Interviewer: The target is an antibiotic biosynthesis monooxygenase from Actinomycetota: MNHLRIAKYDVLKGTSKEVAEVAVGPGGILDIYRSMPGFQAYSLLEIDAITVMGITAWETHEEAEAATRAAAEWVATHLEGRIHRTSNEIGDSLFWEGVMSK

The starting minibinder is: SEAEVKAQLKELAGSKSPEELIEKLRDKAPDKVLDEFARILENNGDDVLEAMQAVAESDVPLEEVLEPFNDEVKKVVRRVVNTLAN

Folding the sequences together gives this model.
């Protein structure tokens, strides 16, 4: 079963693309997520030039909660003043159809 | 400083049109960001100016002042305040 954490952020400095570069670059949150138990997938969506949405998938609800805390800590230390979280939800996927691109 | 940010917000809030506001921000944000602002201002221009004036006149935290405004207005004002503070 997939437990998705979905978070939306306003970009206060730079652009959505620059946020994505930091997220997948050295010391980025992607490597932190990969090291965490139950990690399944991560995507950062460019909603527009100043809005991003992060989606992560986890084996358990508790792992999605741990990911939420890890993301908040990483943002506070690496993107302080650059993004502002406007929503955060954890949900169980009632179904999942399709495959993710590599 | 906070006083400088509030003075600049008052200047921006005094804009007579969305176009005037964008022109005042031309050298403070990338073109793609200003394009997004222009789209938001088409339907939210008066509320954006009102929100900036309220932030400039208030001593309470930014998010508290912004609470009654819609998400698009908040997005623009949060960005502008951060730009002016840095």
């Amino acid at each position: 079963m997939n437990h998705l954490r979905i978070a939306k952020y306003d970009v206060l400095k730079g652009t959505s693309k620059e946020v994505a570069e930091v997220a997948v670059g050295p010391g980025g949150i992607l490597d932190i997520y990969r090291s965490m138990p139950g990690f399944q997938a991560y995507s950062l969506l460019e909603i527009d030039a100043i809005t991003v949405m992060g989606i992560t998938a986890w084996e358990t609800h508790e792992e999605a909660e741990a990911a939420t805390r890890a993301a908040a800590e990483w943002v506070a230390t690496h993107l302080e003043g650059r993004i502002h979280r406007t929503s955060n939800e954890i949900g169980d996927s009632l179904f999942w159809e399709g495959v993710m691109s590599k | 400083s906070e006083a400088e940010v509030k003075a600049q917000l008052k200047e921006l809030a005094g804009s007579k049109s969305p176009e005037e506001l964008i022109e005042k921000l031309r050298d403070k944000a990338p073109d793609k960001v200003l394009d997004e602002f222009a789209r938001i201002l088409e339907n939210n221009g008066d509320d954006v100016l009102e929100a900036m004036q309220a932030v400039a006149e208030s001593d309470v935290p930014l998010e508290e002042v912004l609470e009654p405004f819609n998400d698009e207005v908040k997005k623009v004002v949060r960005r502008v305040v951060n730009t002016l503070a840095n």

Designer: Every structure and outcome here is computed by a prediction model, with nothing measured in a lab.

Interviewer: The first mutant changes the binder with E36P and R79K. What do the original residues do?

Designer: Glu36 rests against the target's Ile50 and its like-charged Asp48. Arg79 hydrogen-bonds to the target backbone at Val11, Leu12 and Gly14, and lies against Leu12 and Lys13. The mutant underperforms heavily in silico, with no reliable placement on the target. Proline may disrupt helix 3, and lysine cannot reproduce arginine's spread of hydrogen bonds, so either could be responsible.

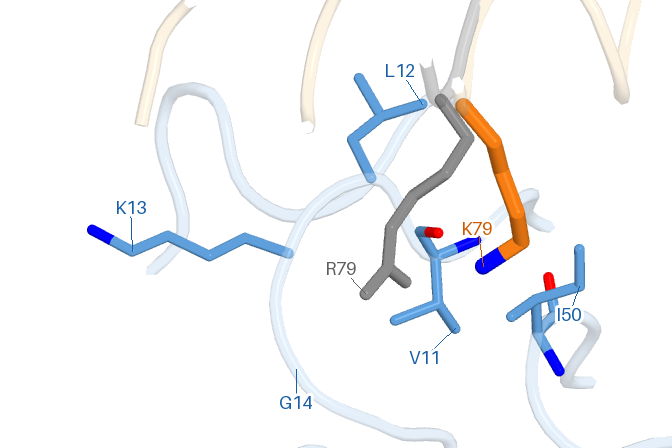
R79K laid onto the earlier design's pose near target Val11, Leu12 and Gly14, with the old side chain gray, the new one orange and target residues blue. Throughout, dashed lines are the polar contacts of just the one model drawn; the text follows the consensus of the predictions, so the two can differ.

Interviewer: What about E36K with R79V, at the same two positions?

Designer: That pair is predicted to diminish binding sharply, and again no dependable complex emerges. Lysine might seem suited to the target's Asp48, but valine has no side-chain donors to replace those of Arg79. The effects cannot be separated, and the start remains the running best.

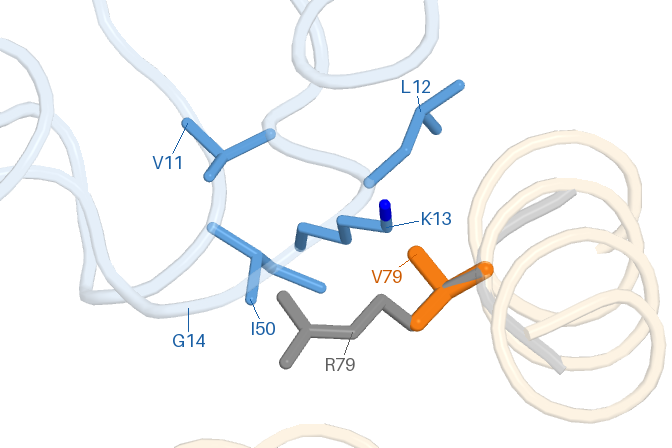
R79V beside target Val11, Leu12 and Gly14.

Interviewer: How do K32E and N82S fare together?

Designer: Lys32 only grazes the target's Ala49, while Asn82 touches target Leu12 and hydrogen-bonds to the backbone of Leu12 and Gly81. This mutant comes out far ahead in the prediction and becomes the running best.

Glu32 meets the target's Thr15 and Ala49 and forms a salt bridge with its Lys17, despite sitting near its Glu46. Ser82 keeps just the Leu12 interactions. Binder Pro30 also reaches target Thr15, while binder Glu63 leaves target His84. The added anchoring around helix 3 may explain the gain, but neither change is tested alone.

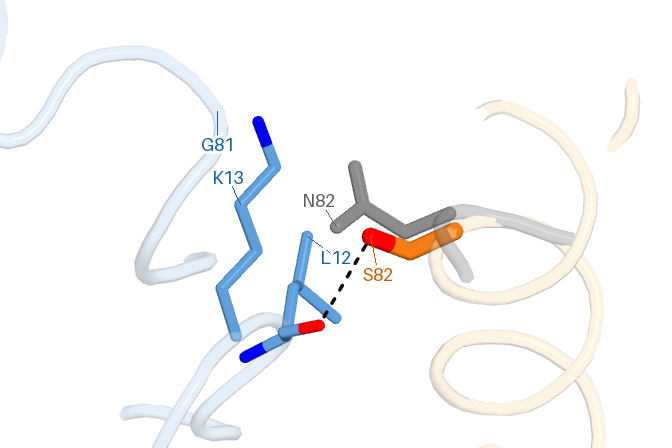
N82S with target Leu12, Lys13 and Gly81.

Interviewer: With those carried forward, what do V33T and R79Y do?

Designer: Val33 sits against the target's Ile50, and Arg79 holds the backbone from target Val11 to Gly14. Replacing them is expected to reduce affinity. Thr33 keeps the Ile50 contact, and both new residues hydrogen-bond to the backbone of target Gly14. Tyr79 lies across the target's Val11, Leu12, Lys13 and Ile50, but the bonds to Val11 and Leu12 are gone. Extra packing may be a poor trade for them, though polar threonine could contribute too.

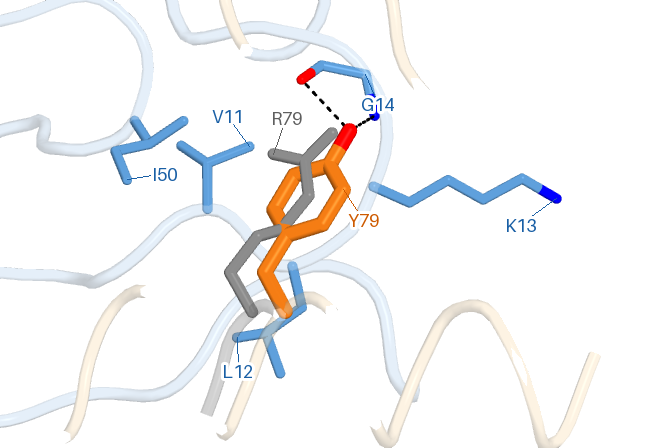
R79Y among target Val11, Leu12, Lys13, Gly14 and Ile50.

Interviewer: And V33L with E36D?

Designer: Both original residues touch the target's Ile50, and Glu36 also meets its Asp48. The mutant comes out far behind the running best in the prediction. There is no trustworthy pose to inspect, so I can only suggest that leucine crowds the interface or that the shorter acid sits badly.

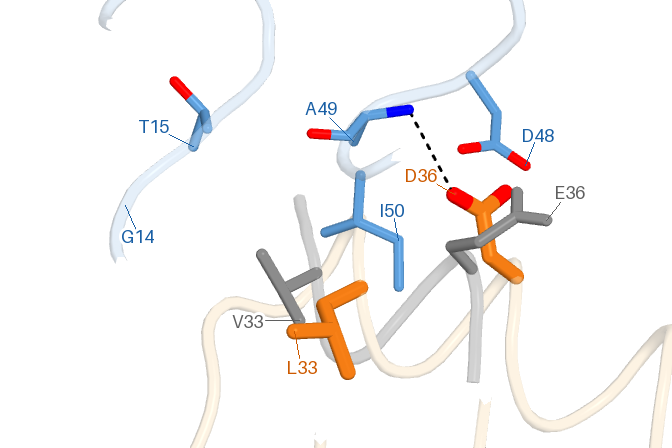
E36D and V33L near target Gly14, Asp48 and Ile50.

Interviewer: What happens with K75Y alone?

Designer: Lys75, on helix 5, lies against the target's Asp10 and Ile50, forms a salt bridge with Asp48 and hydrogen-bonds to Thr51. Tyrosine is expected to reduce affinity greatly, and the binder's position becomes uncertain. A bulky neutral ring probably cannot stand in for a flexible, positive side chain in this acidic spot.

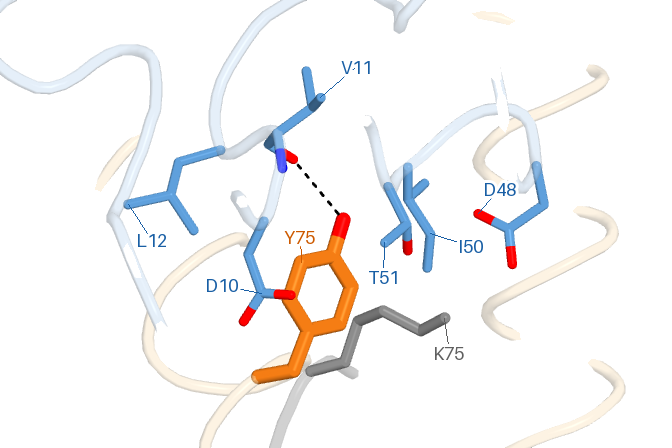
K75Y with target Asp10, Asp48, Ile50 and Thr51.

Interviewer: How about G14E and E36A?

Designer: The binder's own Gly14, in helix 1, has no lasting contact with the target, whereas Glu36 borders target Asp48 and Ile50. The prediction is about level with the running best, so neither change is kept. Glu14 makes no steady contact either, Ala36 touches only Asp48, and binder Pro30 loses target Thr15. Relief from charge repulsion may be offset by lost packing.

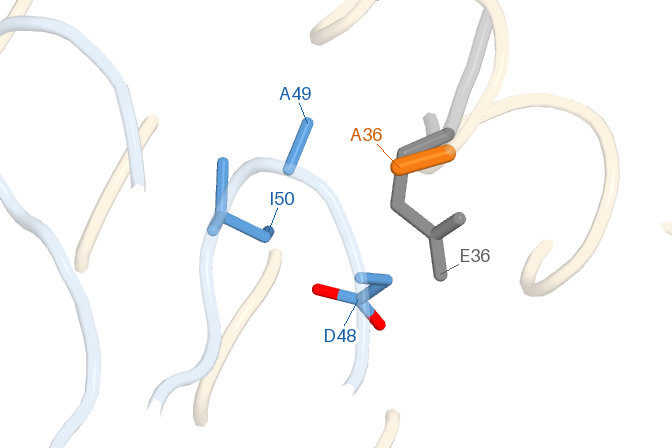
E36A beside target Asp48, Ala49 and Ile50.

Interviewer: Suppose E36Y is paired with R78M.

Designer: Besides Glu36, that replaces Arg78, which forms a salt bridge with the target's Asp10 and leans on its His84. Predicted binding is essentially unchanged, and the running best stands. Tyr36 covers target Asp48 and Ile50, while Met78 disengages. Ile50 also gains binder Arg79 as a neighbour and loses binder Phe37. Either the Arg78 bridge is dispensable or tyrosine compensates for its loss.

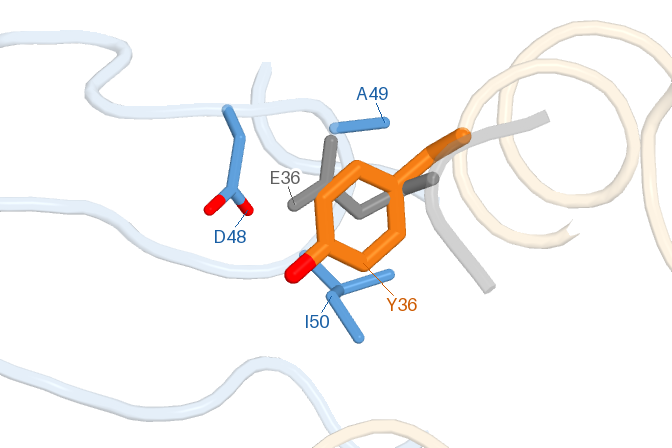
E36Y beside target Asp48, Ala49 and Ile50.

Interviewer: What does E36D do by itself?

Designer: It shortens the acid that touches the target's Asp48 and Ile50. The mutant performs about the same in silico and is not retained. Asp36 still faces the like charge of Asp48 and leaves Ile50, but it hydrogen-bonds to the backbone of target Ala49, and binder Arg39 pairs with Asp48. Since this change is tolerated alone, the earlier large loss with V33L points to the leucine, or to the combination.

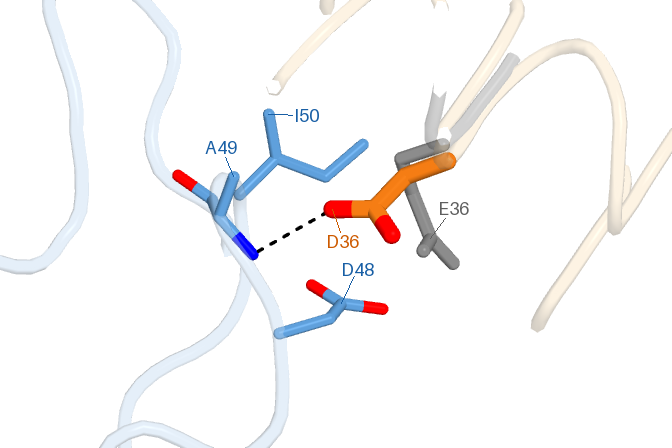
E36D with target Asp48, Ala49 and Ile50.

Interviewer: And E36V?

Designer: Here the glutamate against target Asp48 and Ile50 gives way to a small, branched hydrophobic residue. This is predicted to boost binding, making it the running best. Val36 touches both neighbours without the repulsion. Binder Glu63 regains target His84 and binder Arg79 reaches Ile50, although Pro30 loses target Thr15 and Glu32 loses its bridge to target Lys17. Alanine and tyrosine also remove the charge, with no gain in their paired mutants, so valine's fit probably matters as well.

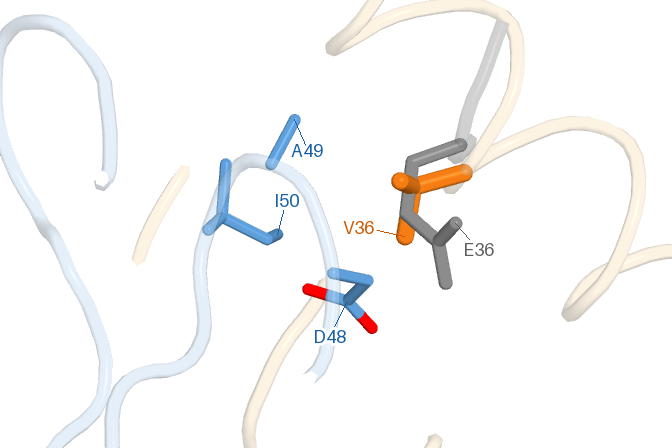
E36V with target Asp48, Ala49 and Ile50.

Interviewer: With Val36 in place, what does S82E do?

Designer: Ser82 touches the target's Leu12 and hydrogen-bonds to its backbone. The glutamate mutant underperforms in silico. Glu82 contacts target Leu12 and Lys13, even forming a salt bridge with the latter, but the backbone bond disappears and binder Arg79 slips off target Ile50. A bridge to a flexible lysine may be worth less than a well-placed backbone hydrogen bond.

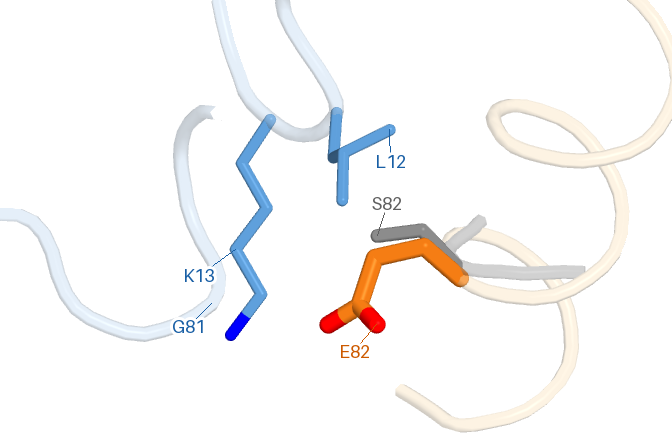
S82E near target Leu12, Lys13 and Gly81.

Interviewer: What about R79T?

Designer: In the running best, Arg79 bonds to the target backbone at Val11, Leu12 and Gly14 and rests on Leu12, Lys13 and Ile50. Threonine is predicted to diminish binding severely. It retains only the Val11 bond and the packing against Leu12. This single change isolates the position, and suggests that arginine's reach and multiple donors are needed to span that stretch of backbone.

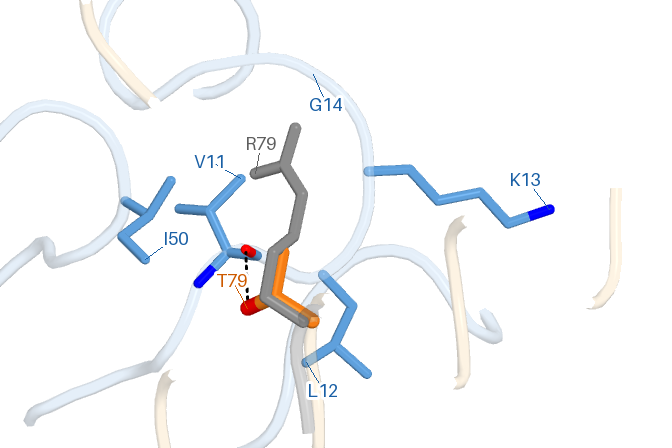
R79T among target Val11, Leu12, Lys13, Gly14 and Ile50.

Interviewer: How does R79L with S82D compare?

Designer: Both Arg79 and Ser82 hydrogen-bond to the backbone of target Leu12. Without them the design falls far behind in the prediction, and no convincing bound arrangement appears. Neither leucine nor a charged aspartate can donate a side-chain hydrogen bond, which plausibly releases that target loop.

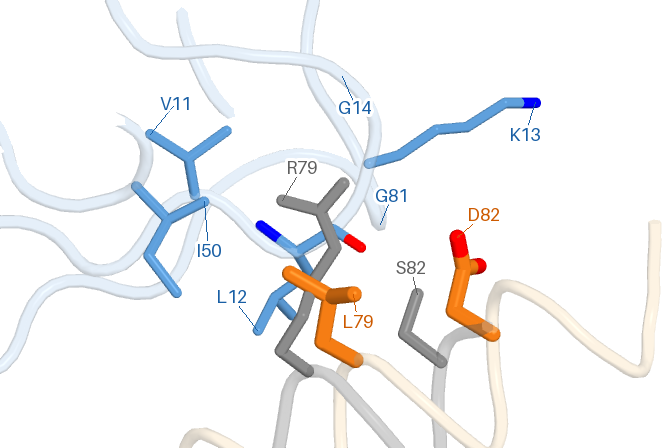
R79L and S82D near target Val11, Leu12, Gly14 and Gly81.

Interviewer: And F37R with R79D?

Designer: Phe37 presses against the target's Ile50, which Arg79 also touches while holding the loop backbone. The pair is expected to reduce affinity by a wide margin, and the binder cannot be placed with confidence. Arginine at 37 would bring charge to a hydrophobic contact, and aspartate at 79 is ill suited to backbone carbonyls. Losing Arg79 could be enough, so this says little about Phe37.

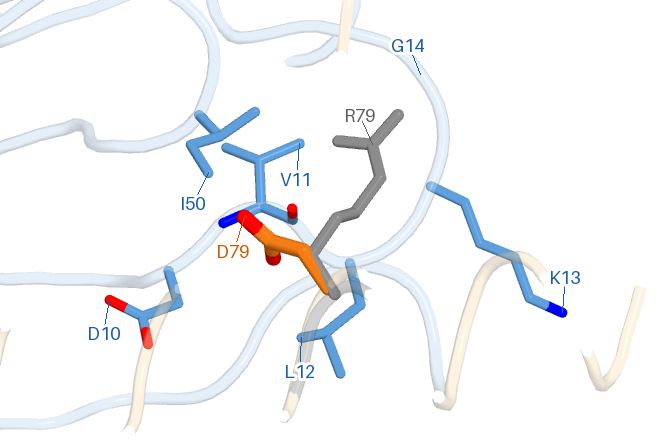
R79D laid onto the earlier design's pose near target Asp10, Val11, Leu12 and Gly14.

Interviewer: What does the charge reversal E63K do?

Designer: Glu63, on helix 4, touches the target's His84. The change makes little difference in the prediction and is not carried forward. Lys63 has no persistent target contact, and a hydrogen bond from binder Asn86 to target Lys13 also goes. Both contacts appear to be peripheral.

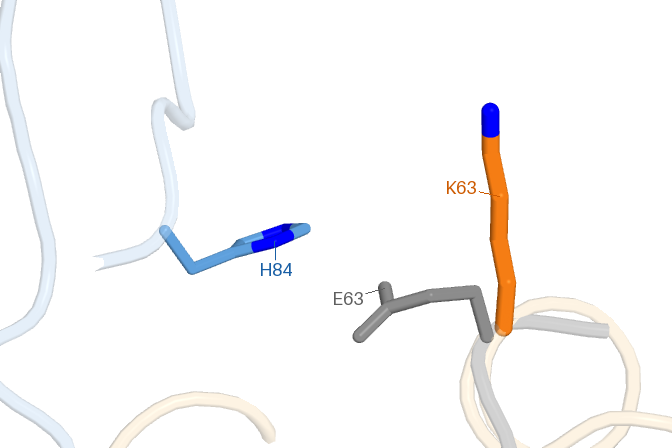
E63K with target His84.

Interviewer: What if V33E accompanies E63R?

Designer: Val33 contacts target Ile50, and Glu63 contacts target His84. This mutant greatly underperforms the running best in silico. Glu33 still meets Ile50, while Arg63 makes no steady contact. Binder Glu32 loses target Thr15 and binder Lys75 loses Ile50, though binder Arg78 picks up target Leu12. Given that lysine is tolerated at 63, the likelier cause is the acid placed against a hydrophobic side chain.

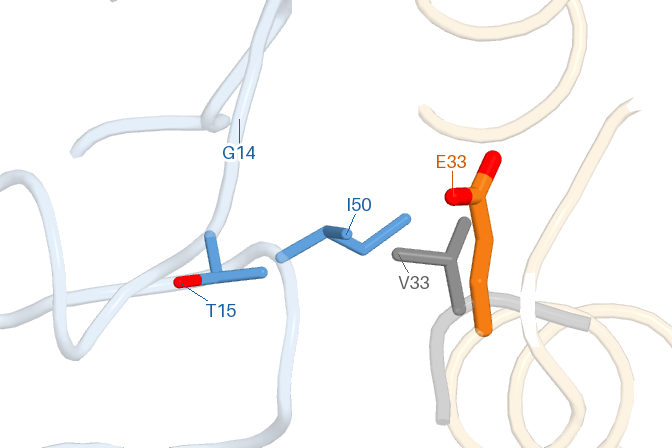
V33E beside target Gly14, Thr15 and Ile50.

Interviewer: How does R39H fare?

Designer: Arg39, on helix 3, forms a salt bridge with the target's Asp48. Expected affinity stays about the same, so the running best keeps arginine. His39 has no stable contact with the target, which suggests the bridge adds little, perhaps because binder Lys75 already pairs with that acid.

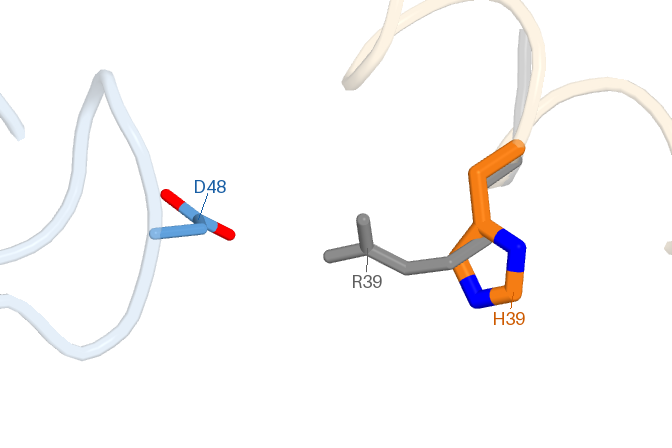
R39H with target Asp48.

Interviewer: And E32I together with K75I?

Designer: Glu32 lies against the target's Thr15 and Ala49, while Lys75 engages its Asp10, Asp48, Ile50 and Thr51. The mutant is predicted to diminish binding drastically and yields no credible pose. Isoleucine can supply neither the salt bridge nor the hydrogen bond of Lys75. That would agree with K75Y, although the change at 32 may share the blame.

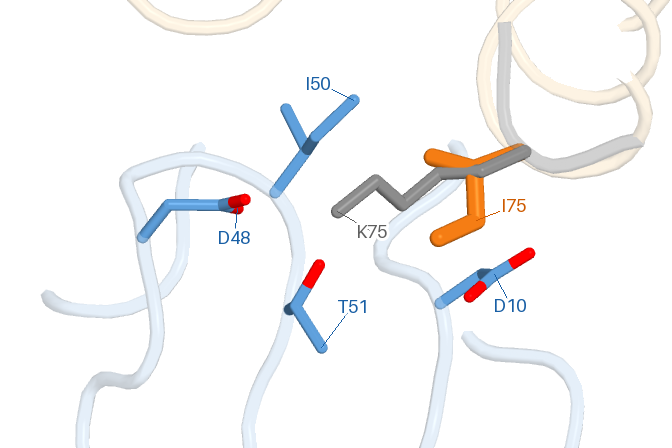
K75I laid onto the earlier design's pose near target Asp10, Asp48, Ile50 and Thr51.

Interviewer: Which design ranks highest overall?

Designer: The one carrying K32E, E36V and N82S, which comes out far ahead of the start in the prediction and has a confidently modelled interface: SEAEVKAQLKELAGSKSPEELIEKLRDKAPDEVLDVFARILENNGDDVLEAMQAVAESDVPLEEVLEPFNDEVKKVVRRVVSTLAN

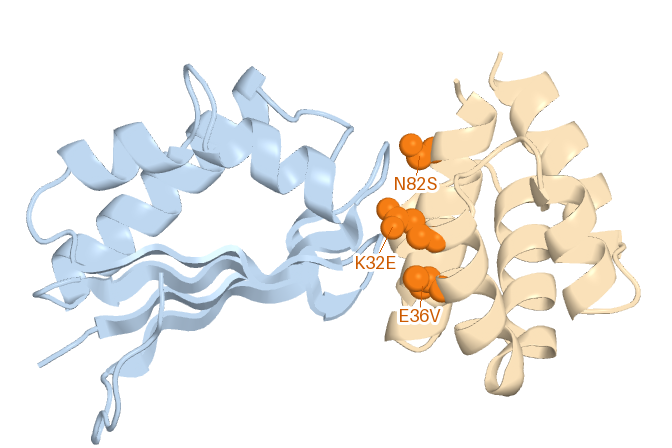
The whole final complex, with the target pale blue, the binder pale orange and the side chains that differ from the start as orange spheres.

Interviewer: So what does this target want from a binder?

Designer: The predictions favor two long, positive side chains on helix 5. Lys75 suits the target's Asp48 and Thr51, and Arg79 spans its backbone at Val11, Leu12 and Gly14. Every mutant replacing either one falls behind. Nearby, they favor a small hydrogen-bonding residue at binder position 82, with serine preferred over glutamate.

On helix 3, they favor compact hydrophobic residues around the target's Ile50, namely valines at 33 and 36, with Phe37 alongside. Glu32 meets target Thr15 and Ala49, though its benefit cannot be separated from that of Ser82. Binder positions 39 and 63 look more forgiving, as may 78.

The things to avoid are an acid at binder position 36 facing target Asp48, probably charge or extra bulk at 33, and giving up hydrogen bonds to the target's backbone in exchange for more packing or a new salt bridge.